The target is a KTSC domain-containing protein from Bacteroidota: METSPTFEIILSDITMVVTSHIVANDEVFRIEFSDKRPALVVHEALGGNRPFWTSIPQGRQKEAEFFGARIAEYLKNK

The starting antibody Fv, numbered sequentially along each chain, is: VH: QVQLQESGPGLVQPSQSLSITCTVSGFSLSDYDIHWVRQSPGKGLEWLGVIYYSGFTYYNAAFISRLSISKDNSKSQVFFKMNSLQTNDTAIYFCVRLSEGGTYFDYWGQGTLVTVSA VL: DVLMTQTPLSLPVSLGDQASISCRSSQTLVDLDGNNSLEWYLQKPGQSPKLLIYKASNRFSGVPDRFSGSGSGTDFTLKISRVEAADLGVYYCFQRLQYPLTFGGGTKLEIK

Folding the sequences together gives this model.
């Protein structure tokens, strides 16, 4: 069983508990929130040649962009 | 009252471009994603692409070379353009709203028939 | 791409019959939280599609309880316990788990 890395990102109003997973050869991130909103799964996809964060399943695009940017920032500073 | 309404040319000749305007009311385009779906006799329903609330777009790879979606939030209009039409592009074209929270397609336009014929 | 295969393509019934429509996907539609990302839409003649079922088994508001969705993974079923004239039309299954978003080919429910 692969061990999934888990990390926390603390925002002023919310703590994100983020777990990395591999789904169909793509890295995805599952986010649990301290404010108990529904968990969110995001990944960075390519729209043509342009990367963007989006949710799996599709539909939570505003959250995916905002929280995905925080994950990207965390990973760059790691 | 949420409403979406497509307006298109009806008849288009092969190799020409298609332009459809989706006019919305009862909600702001800055808050919702708008999807485009077409329906043809041979293929049923096909998803074409989306313009997100932010204006960013994502297209079905089968159409990416000839499809462009844009919008003007202040006019409550979404613009669909597809180049290089062929007869198999004959279809009813719909603009569709994704629900708040992103759970399902909650409102569909009535659709506009586009016939591609010489 | 996720291929969505519906059977049958045409389903003739008498009013009051039970109807059963199958949808199979080429890949699992189960997300990381265990939800099936599968929707059912009905398009009545001359109308736009309308949502019936989301997440495989949840009825949308206002949908009669004679409609039921079931299944998991790659195999899904829509059942109509007592077909009424208002139920006639084309039924589509739909997945939003992966781009491109894809519909099944449709099942036409029609009177014998």
């Amino acid at each position: 069983m692969e061990t999934s890395p888990t990390f926390e990102i603390i925002l002023s109003d919310i703590t994100m508990v983020v777990t990395s997973h591999i789904v169909a050869n793509d890295e995805v991130f599952r986010i649990e929130f301290s404010d108990k909103r529904p968990a969110l799964v995001v990944h960075e996809a390519l729209g043509g040649n342009r990367p963007f964060w989006t949710s799996i399943p599709q539909g939570r695009q505003k959250e995916a962009e905002f929280f995905g940017a925080r994950i990207a920032e965390y990973l760059k500073n790691k | 009252q949420v409403q979406l309404q497509e307006s298109g040319p009806g008849l288009v000749q092969p190799s020409q471009s298609l332009s459809i305007t989706c006019t919305v009311s009862g909600f702001s385009l800055s808050d919702y994603d708008i999807h485009w779906v077409r329906q043809s006799p041979g293929k049923g329903l096909e998803w074409l692409g989306v313009i997100y609330y932010s204006g960013f777009t994502y297209y079905n790879a089968a159409f990416i070379s000839r499809l462009s979606i844009s919008k003007d939030n202040s006019k409550s209009q979404v613009f669909f353009k597809m180049n290089s039409l062929q007869t198999n592009d004959t279809a009813i074209y719909f603009c569709v709203r994704l629900s708040e929270g992103g759970t399902y397609f909650d409102y569909w336009g009535q659709g506009t028939l586009v016939t591609v014929s010489a | 791409d996720v291929l969505m295969t519906q059977t049958p393509l045409s389903l003739p019934v008498s009013l009051g019959d039970q109807a059963s429509i199958s949808c199979r996907s080429s890949q699992t539609l189960v997300d990381l939280d265990g939800n099936n990302s599968l929707e059912w839409y009905l398009q009545k003649p001359g109308q736009s599609p309308k949502l019936l079922i989301y997440k495989a088994s949840n009825r949308f508001s206002g949908v009669p309880d004679r409609f039921s969705g079931s299944g998991s993974g790659t195999d899904f079923t829509l059942k109509i316990s007592r077909v009424e004239a208002a139920d006639l039309g084309v039924y589509y299954c739909f997945q939003r788990l992966q781009y491109p978003l894809t519909f099944g080919g449709g099942t036409k429910l029609e009177i014998k």

Nothing here is measured in a laboratory; all structures and effects are computed predictions.

The first mutant changes VH phenylalanine 56 to asparagine in CDR-H2, where the ring rests against target Arg50 and Phe52. Carrying this change, the binder is predicted to be impaired relative to its parent, the best design so far. The complex cannot be modelled reliably, so the cause remains open.

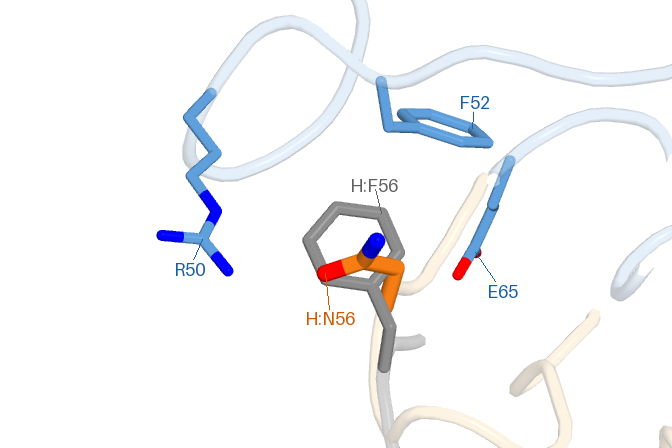
VH phenylalanine 56 (gray) to asparagine (orange), with target Arg50, Phe52 and Glu65 (blue). In every panel, a dashed line is a polar contact in that particular model; some don't hold up in repeat predictions, and the text doesn't count them.

VH threonine 57 to histidine alters the adjacent residue, which has no consistent contact with the target. Predicted recognition is poorer than in the parent. No dependable binding geometry emerges, and the contacts do not explain the loss.

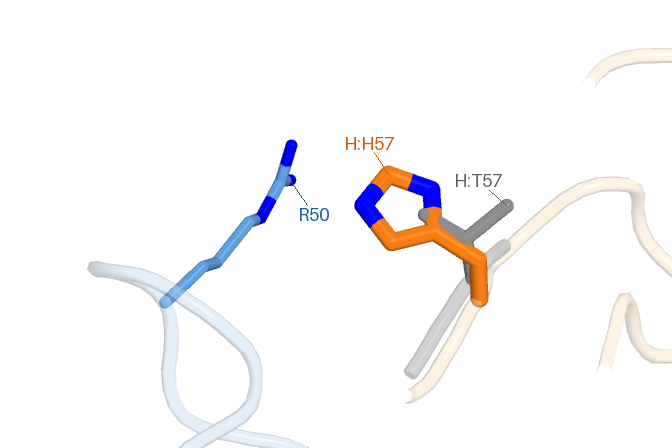
VH threonine 57 to histidine, with target Arg50.

A double mutant changes VH tyrosine 52 to glutamine and VH tyrosine 58 to methionine. Both CDR-H2 rings touch target Phe52; the former also meets Gln61 and the latter Gly47. The modelled hold on the target is much looser. The binder's placement becomes uncertain, plausibly through loss of aromatic packing, although the two effects cannot be separated.

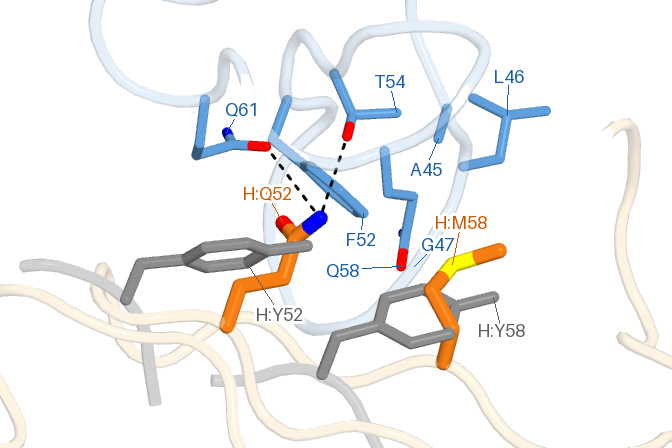
VH tyrosine 52 to glutamine and tyrosine 58 to methionine, with target Gly47, Phe52 and Gln61.

VH tyrosine 52 to phenylalanine removes the hydroxyl from the ring beside target Phe52 and Gln61. It comes with VH glycine 102 to alanine, at a CDR-H3 position that grazes target Gln58 and Gly59. Predicted affinity stays about level, and the parent is retained. VH Phe52 preserves the ring contacts, VH Ala102 meets target Gly59 and Arg60, and VL Tyr99 loses its hydrogen bond to target Gln58. The ring alone may suffice here, unless opposing effects cancel.

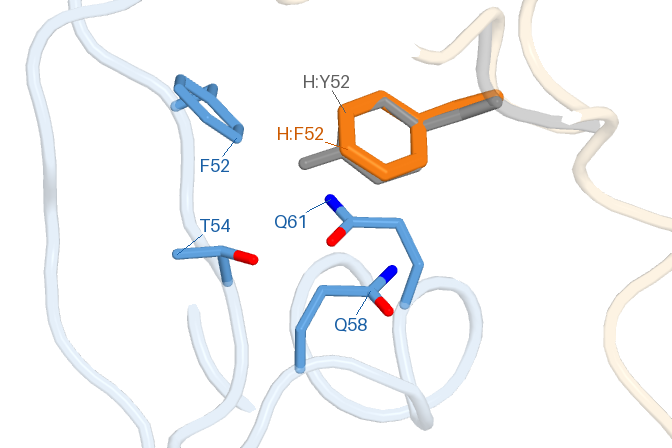
VH tyrosine 52 to phenylalanine, with target Phe52, Gln58 and Gln61.

VH leucine 98 to phenylalanine enlarges a CDR-H3 residue lying against target Gly59. Interaction is predicted to be strongly favoured, and this mutant becomes the parent. The ring covers both Gln58 and Gly59 of the target loop. Hydrogen bonds appear from the VH Asp31 backbone to target Lys62, from VH Tyr52 to target Gln58, and from VH Ser54 to target Glu65, while VL Leu97 leaves target Ile56. A flat ring probably suits the surface that glycine leaves exposed and helps seat the neighbouring loops.

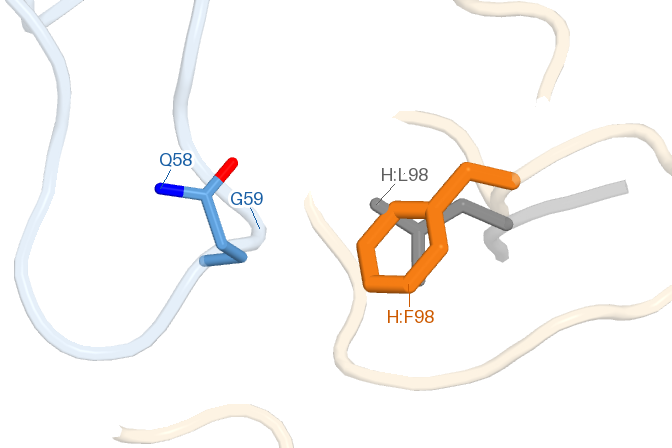
VH leucine 98 to phenylalanine, with target Gln58 and Gly59.

VL leucine 32 to alanine shortens a CDR-L1 side chain that contacts the target strand residues His21 and Val41. The binder is expected to bind about as well as the parent, and the change is not kept. Alanine only brushes target Arg30 and Val41. New contacts elsewhere may compensate: VH Thr57 forms a backbone hydrogen bond with target Gly48, VL Tyr99 meets target Thr54, and VL Leu101 meets target Gln58.

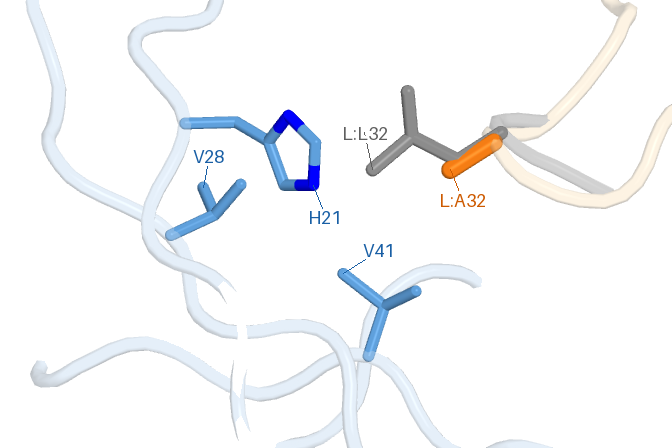
VL leucine 32 to alanine, with target His21, Val28 and Val41.

VL tyrosine 99 to phenylalanine affects a CDR-L3 residue that lies against target Gln58 and hydrogen-bonds to it. With this change, predicted binding is greatly improved, making the mutant the new parent. The ring contact survives without the hydrogen bond. The hydroxyl may cost more to strip of water than its bond repays, but the contacts alone do not explain the gain.

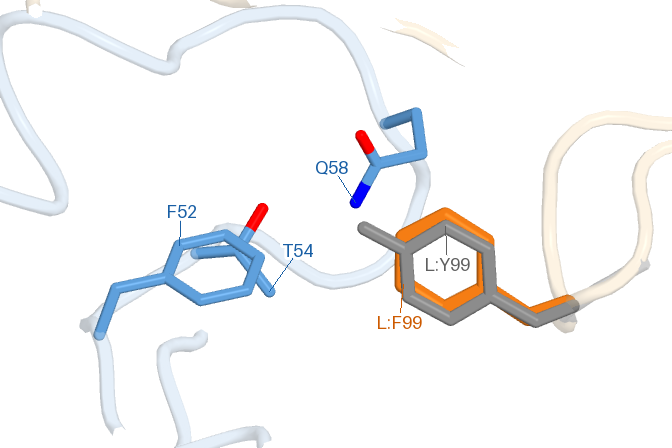
VL tyrosine 99 to phenylalanine, with target Phe52, Thr54 and Gln58.

VH tyrosine 53 to arginine replaces a CDR-H2 ring that spans the target's helical Gln61, Lys62 and Glu65 and hydrogen-bonds to the glutamate. Computed recognition is far poorer than in the parent. Arginine merely skims target Lys62, and VH Asp31 loses its salt bridge and backbone hydrogen bond to that lysine, although VH Tyr58 gains a bond to the target Leu46 backbone. Lost helix packing is the likely cause, perhaps compounded by repulsion from the lysine.

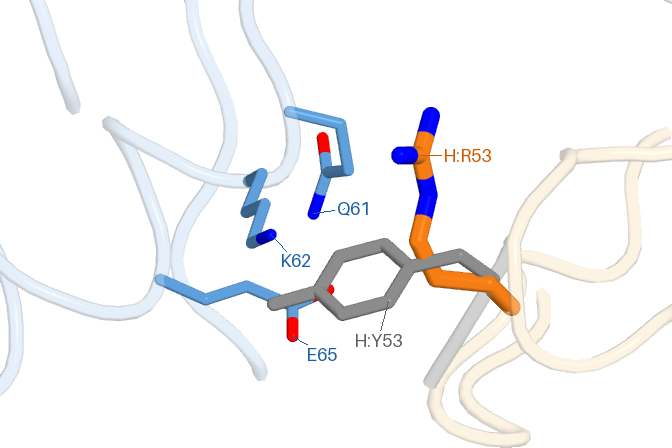
VH tyrosine 53 to arginine, with target Gln61, Lys62 and Glu65.

The next change is VH tyrosine 58 to isoleucine, where the ring now touches target Leu46, Gly47 and Phe52. The predicted hold is much looser. Isoleucine reaches only target Phe52. The VH Asp31 backbone bond to target Lys62 also disappears, as do the contacts of VH Ser54 and Phe56 with target Glu65. The tyrosine's reach seems to steady the wider interface.

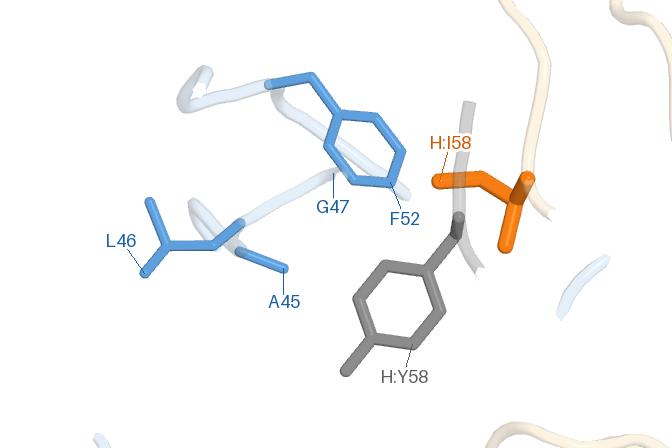
VH tyrosine 58 to isoleucine, with target Leu46, Gly47 and Phe52.

VH tyrosine 58 to valine exchanges the same ring for a smaller branched side chain. Predicted affinity sinks below that of the parent. The same contacts are lost as with isoleucine, again suggesting insufficient reach. VH Phe56 gains contact with target Gly47, which may soften the loss.

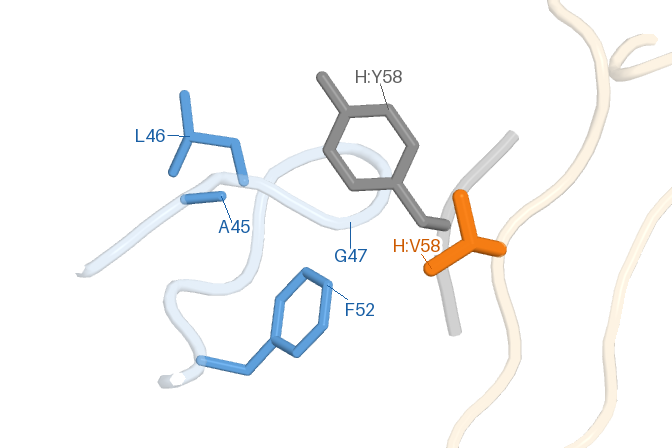
VH tyrosine 58 to valine, with target Leu46, Gly47 and Phe52.

VH tyrosine 53 to valine puts a small, uncharged residue in place of the ring spanning target Gln61, Lys62 and Glu65. The modelled interaction is disfavoured. Valine makes no lasting contact, and VH Asp31 again loses both links to target Lys62 while VH Tyr58 bonds to the target Leu46 backbone. The resemblance to the arginine mutant points to the missing tyrosine as the shared cause.

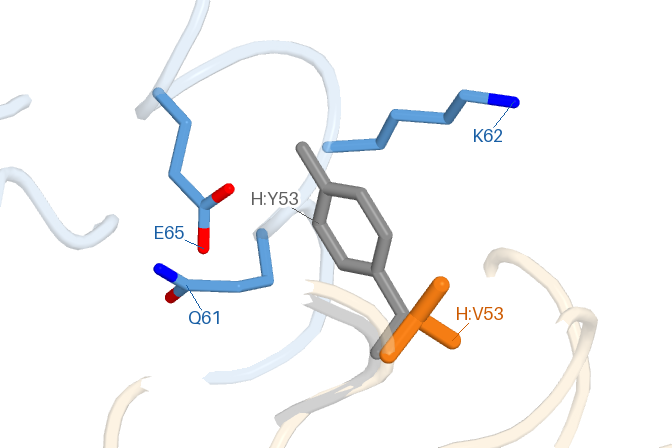
VH tyrosine 53 to valine, with target Gln61, Lys62 and Glu65.

Another mutant combines VH serine 54 to asparagine with VH glycine 102 to tyrosine. The serine hydrogen-bonds to target Glu65, and the glycine lightly contacts target Gln58 and Gly59. This binder is expected to bind far worse. VH Asn54 keeps the bond to the glutamate, but VH Tyr53 loses its own, and VH Tyr102 finds no stable partner. VH Tyr58 also parts from target Leu46, and VL Asp31 from target Pro57. Either larger side chain could be disturbing the fit.

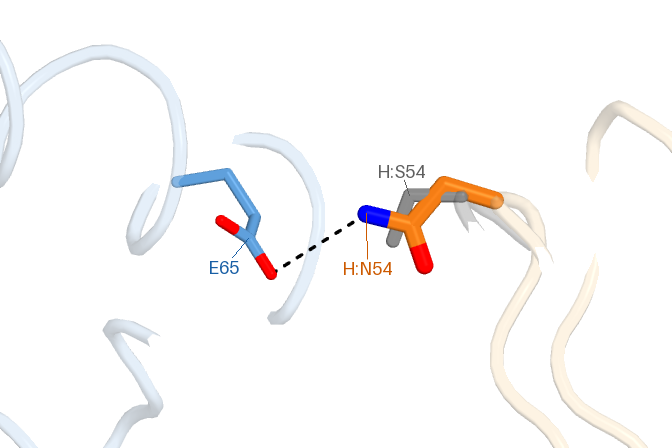
VH serine 54 to asparagine, with target Glu65.

VH serine 54 to asparagine is then made alone, at the same contact with target Glu65. Predicted binding is severely impaired relative to the parent. Asparagine again bonds to the glutamate while VH Tyr53 ceases to, so this change suffices for a large loss. Serine is probably small enough to let both residues share the carboxylate.

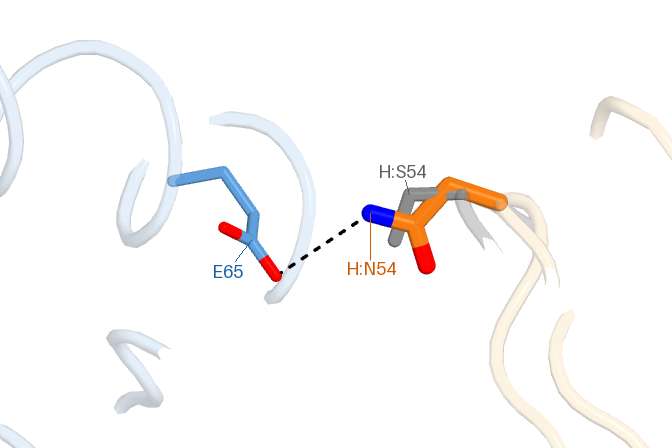
VH serine 54 to asparagine as a single change, with target Glu65.

VH tyrosine 52 to aspartate replaces the ring that contacts target Phe52 and Gln61 and now hydrogen-bonds to target Gln58. Predicted recognition is much poorer. The binder cannot be placed with confidence, but a short, charged group is presumably ill suited to the target's aromatic surface.

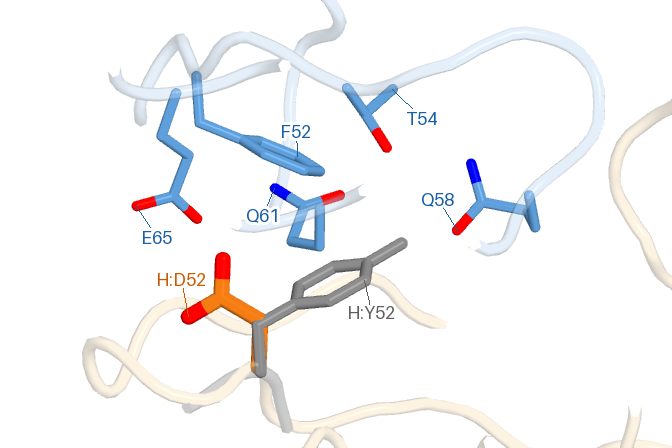
VH tyrosine 52 to aspartate, overlaid on the parent's pose, with target Phe52, Gln58 and Gln61.

VH phenylalanine 56 to asparagine is next paired with VL leucine 32 to isoleucine. The phenylalanine touches target Arg50, Phe52 and Glu65, and the leucine touches target His21 and Val41. The computed hold is about as tight as before, so the parent stays. VL Ile32 preserves the leucine's contacts, while VH Asn56 gives up target Arg50, remains against Phe52 and hydrogen-bonds to Glu65. That bond may offset the lost packing in this background.

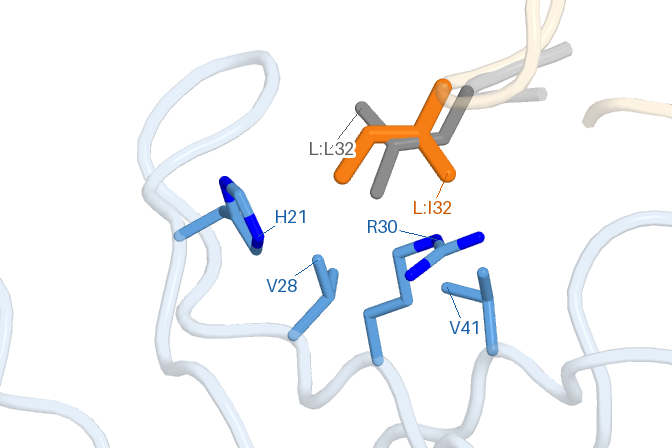
VL leucine 32 to isoleucine, with target His21, Arg30 and Val41.

VH tyrosine 52 to leucine substitutes an aliphatic group for the ring that engages target Phe52, Gln58 and Gln61. Interaction is predicted to be strongly disfavoured. Leucine still touches target Phe52 and Gln61 but lacks the bond to Gln58. VH Asp33 gains contact with target Gln61, whereas VH Asp31 loses its backbone bond to target Lys62 and VH Phe56 leaves target Glu65. Given the earlier tolerance of phenylalanine, ring shape appears to matter beyond hydrophobicity.

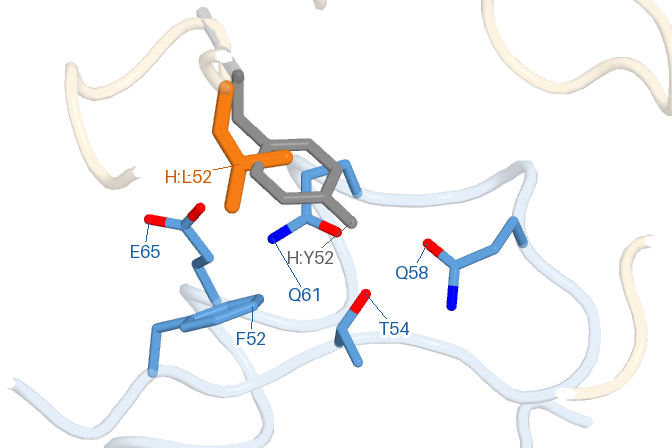
VH tyrosine 52 to leucine, with target Phe52, Gln58 and Gln61.

VH phenylalanine 56 to asparagine is also combined with VH threonine 103 to alanine. The ring contacts target Arg50, Phe52 and Glu65, whereas the CDR-H3 threonine has no persistent target partner. The binder is expected to bind better, and both changes are kept. VH Asn56 touches target Phe52 and hydrogen-bonds to Glu65, VH Ala103 likewise lacks a steady partner, and VH Thr57 gains a backbone hydrogen bond with target Gly48. The loops may settle more favourably, but neither change is isolated in this parent, so the gain belongs to the pair.

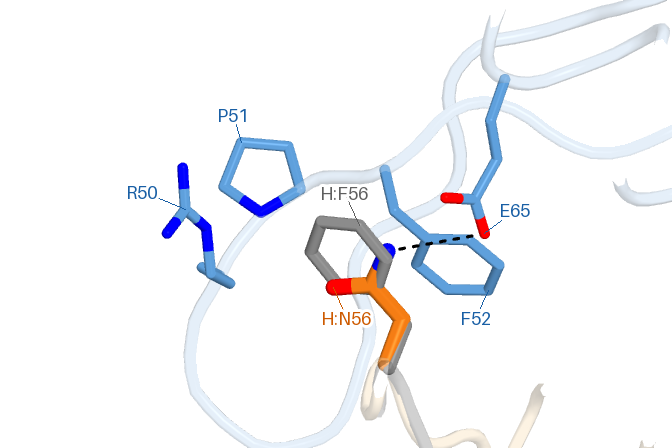
VH phenylalanine 56 to asparagine, with target Arg50, Phe52 and Glu65.

This mutant is the best design overall, with a confidently modelled interface and far better predicted binding than the start. It carries VH Asn56, Phe98 and Ala103 together with VL Phe99: VH: QVQLQESGPGLVQPSQSLSITCTVSGFSLSDYDIHWVRQSPGKGLEWLGVIYYSGNTYYNAAFISRLSISKDNSKSQVFFKMNSLQTNDTAIYFCVRFSEGGAYFDYWGQGTLVTVSA VL: DVLMTQTPLSLPVSLGDQASISCRSSQTLVDLDGNNSLEWYLQKPGQSPKLLIYKASNRFSGVPDRFSGSGSGTDFTLKISRVEAADLGVYYCFQRLQFPLTFGGGTKLEIK

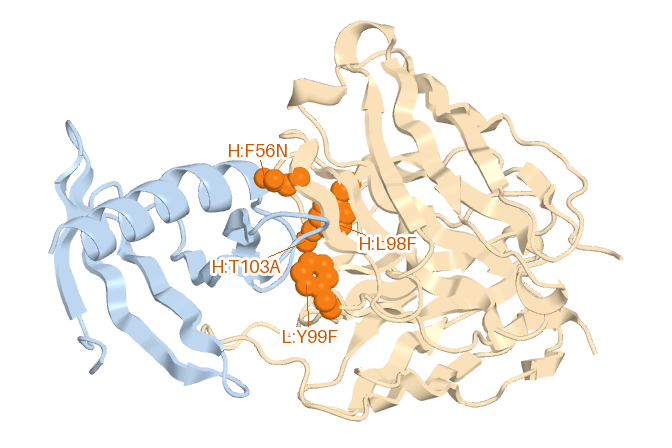
The final complex, with the target pale blue, the binder pale orange and side chains that differ from the start as orange spheres.

For this target, the predictions favour aromatic rings at VH 52 and VH 58 around target Phe52, tyrosine at VH 53 along the helix, and phenylalanines at VH 98 and VL 99 against the target's Gln58 loop. Target Glu65 is best served by hydrogen bonds from VH Tyr53 and the small VH Ser54. Asparagine at VH 56 can join them, but its value depends on the background, and it yields a gain only in the mutant with VH Ala103. The best model also retains salt bridges from VH Asp31 to target Lys62 and from VL Asp33 to target Arg30, plus hydrogen bonds from VL Arg96 to the target Gln58 backbone, although no mutant tests these positions. VL 32 appears tolerant. The predictions argue against aliphatic or charged replacements for the CDR-H2 tyrosines at VH 52 and VH 53, branched aliphatic residues at VH 58, asparagine at VH 54 and histidine at VH 57.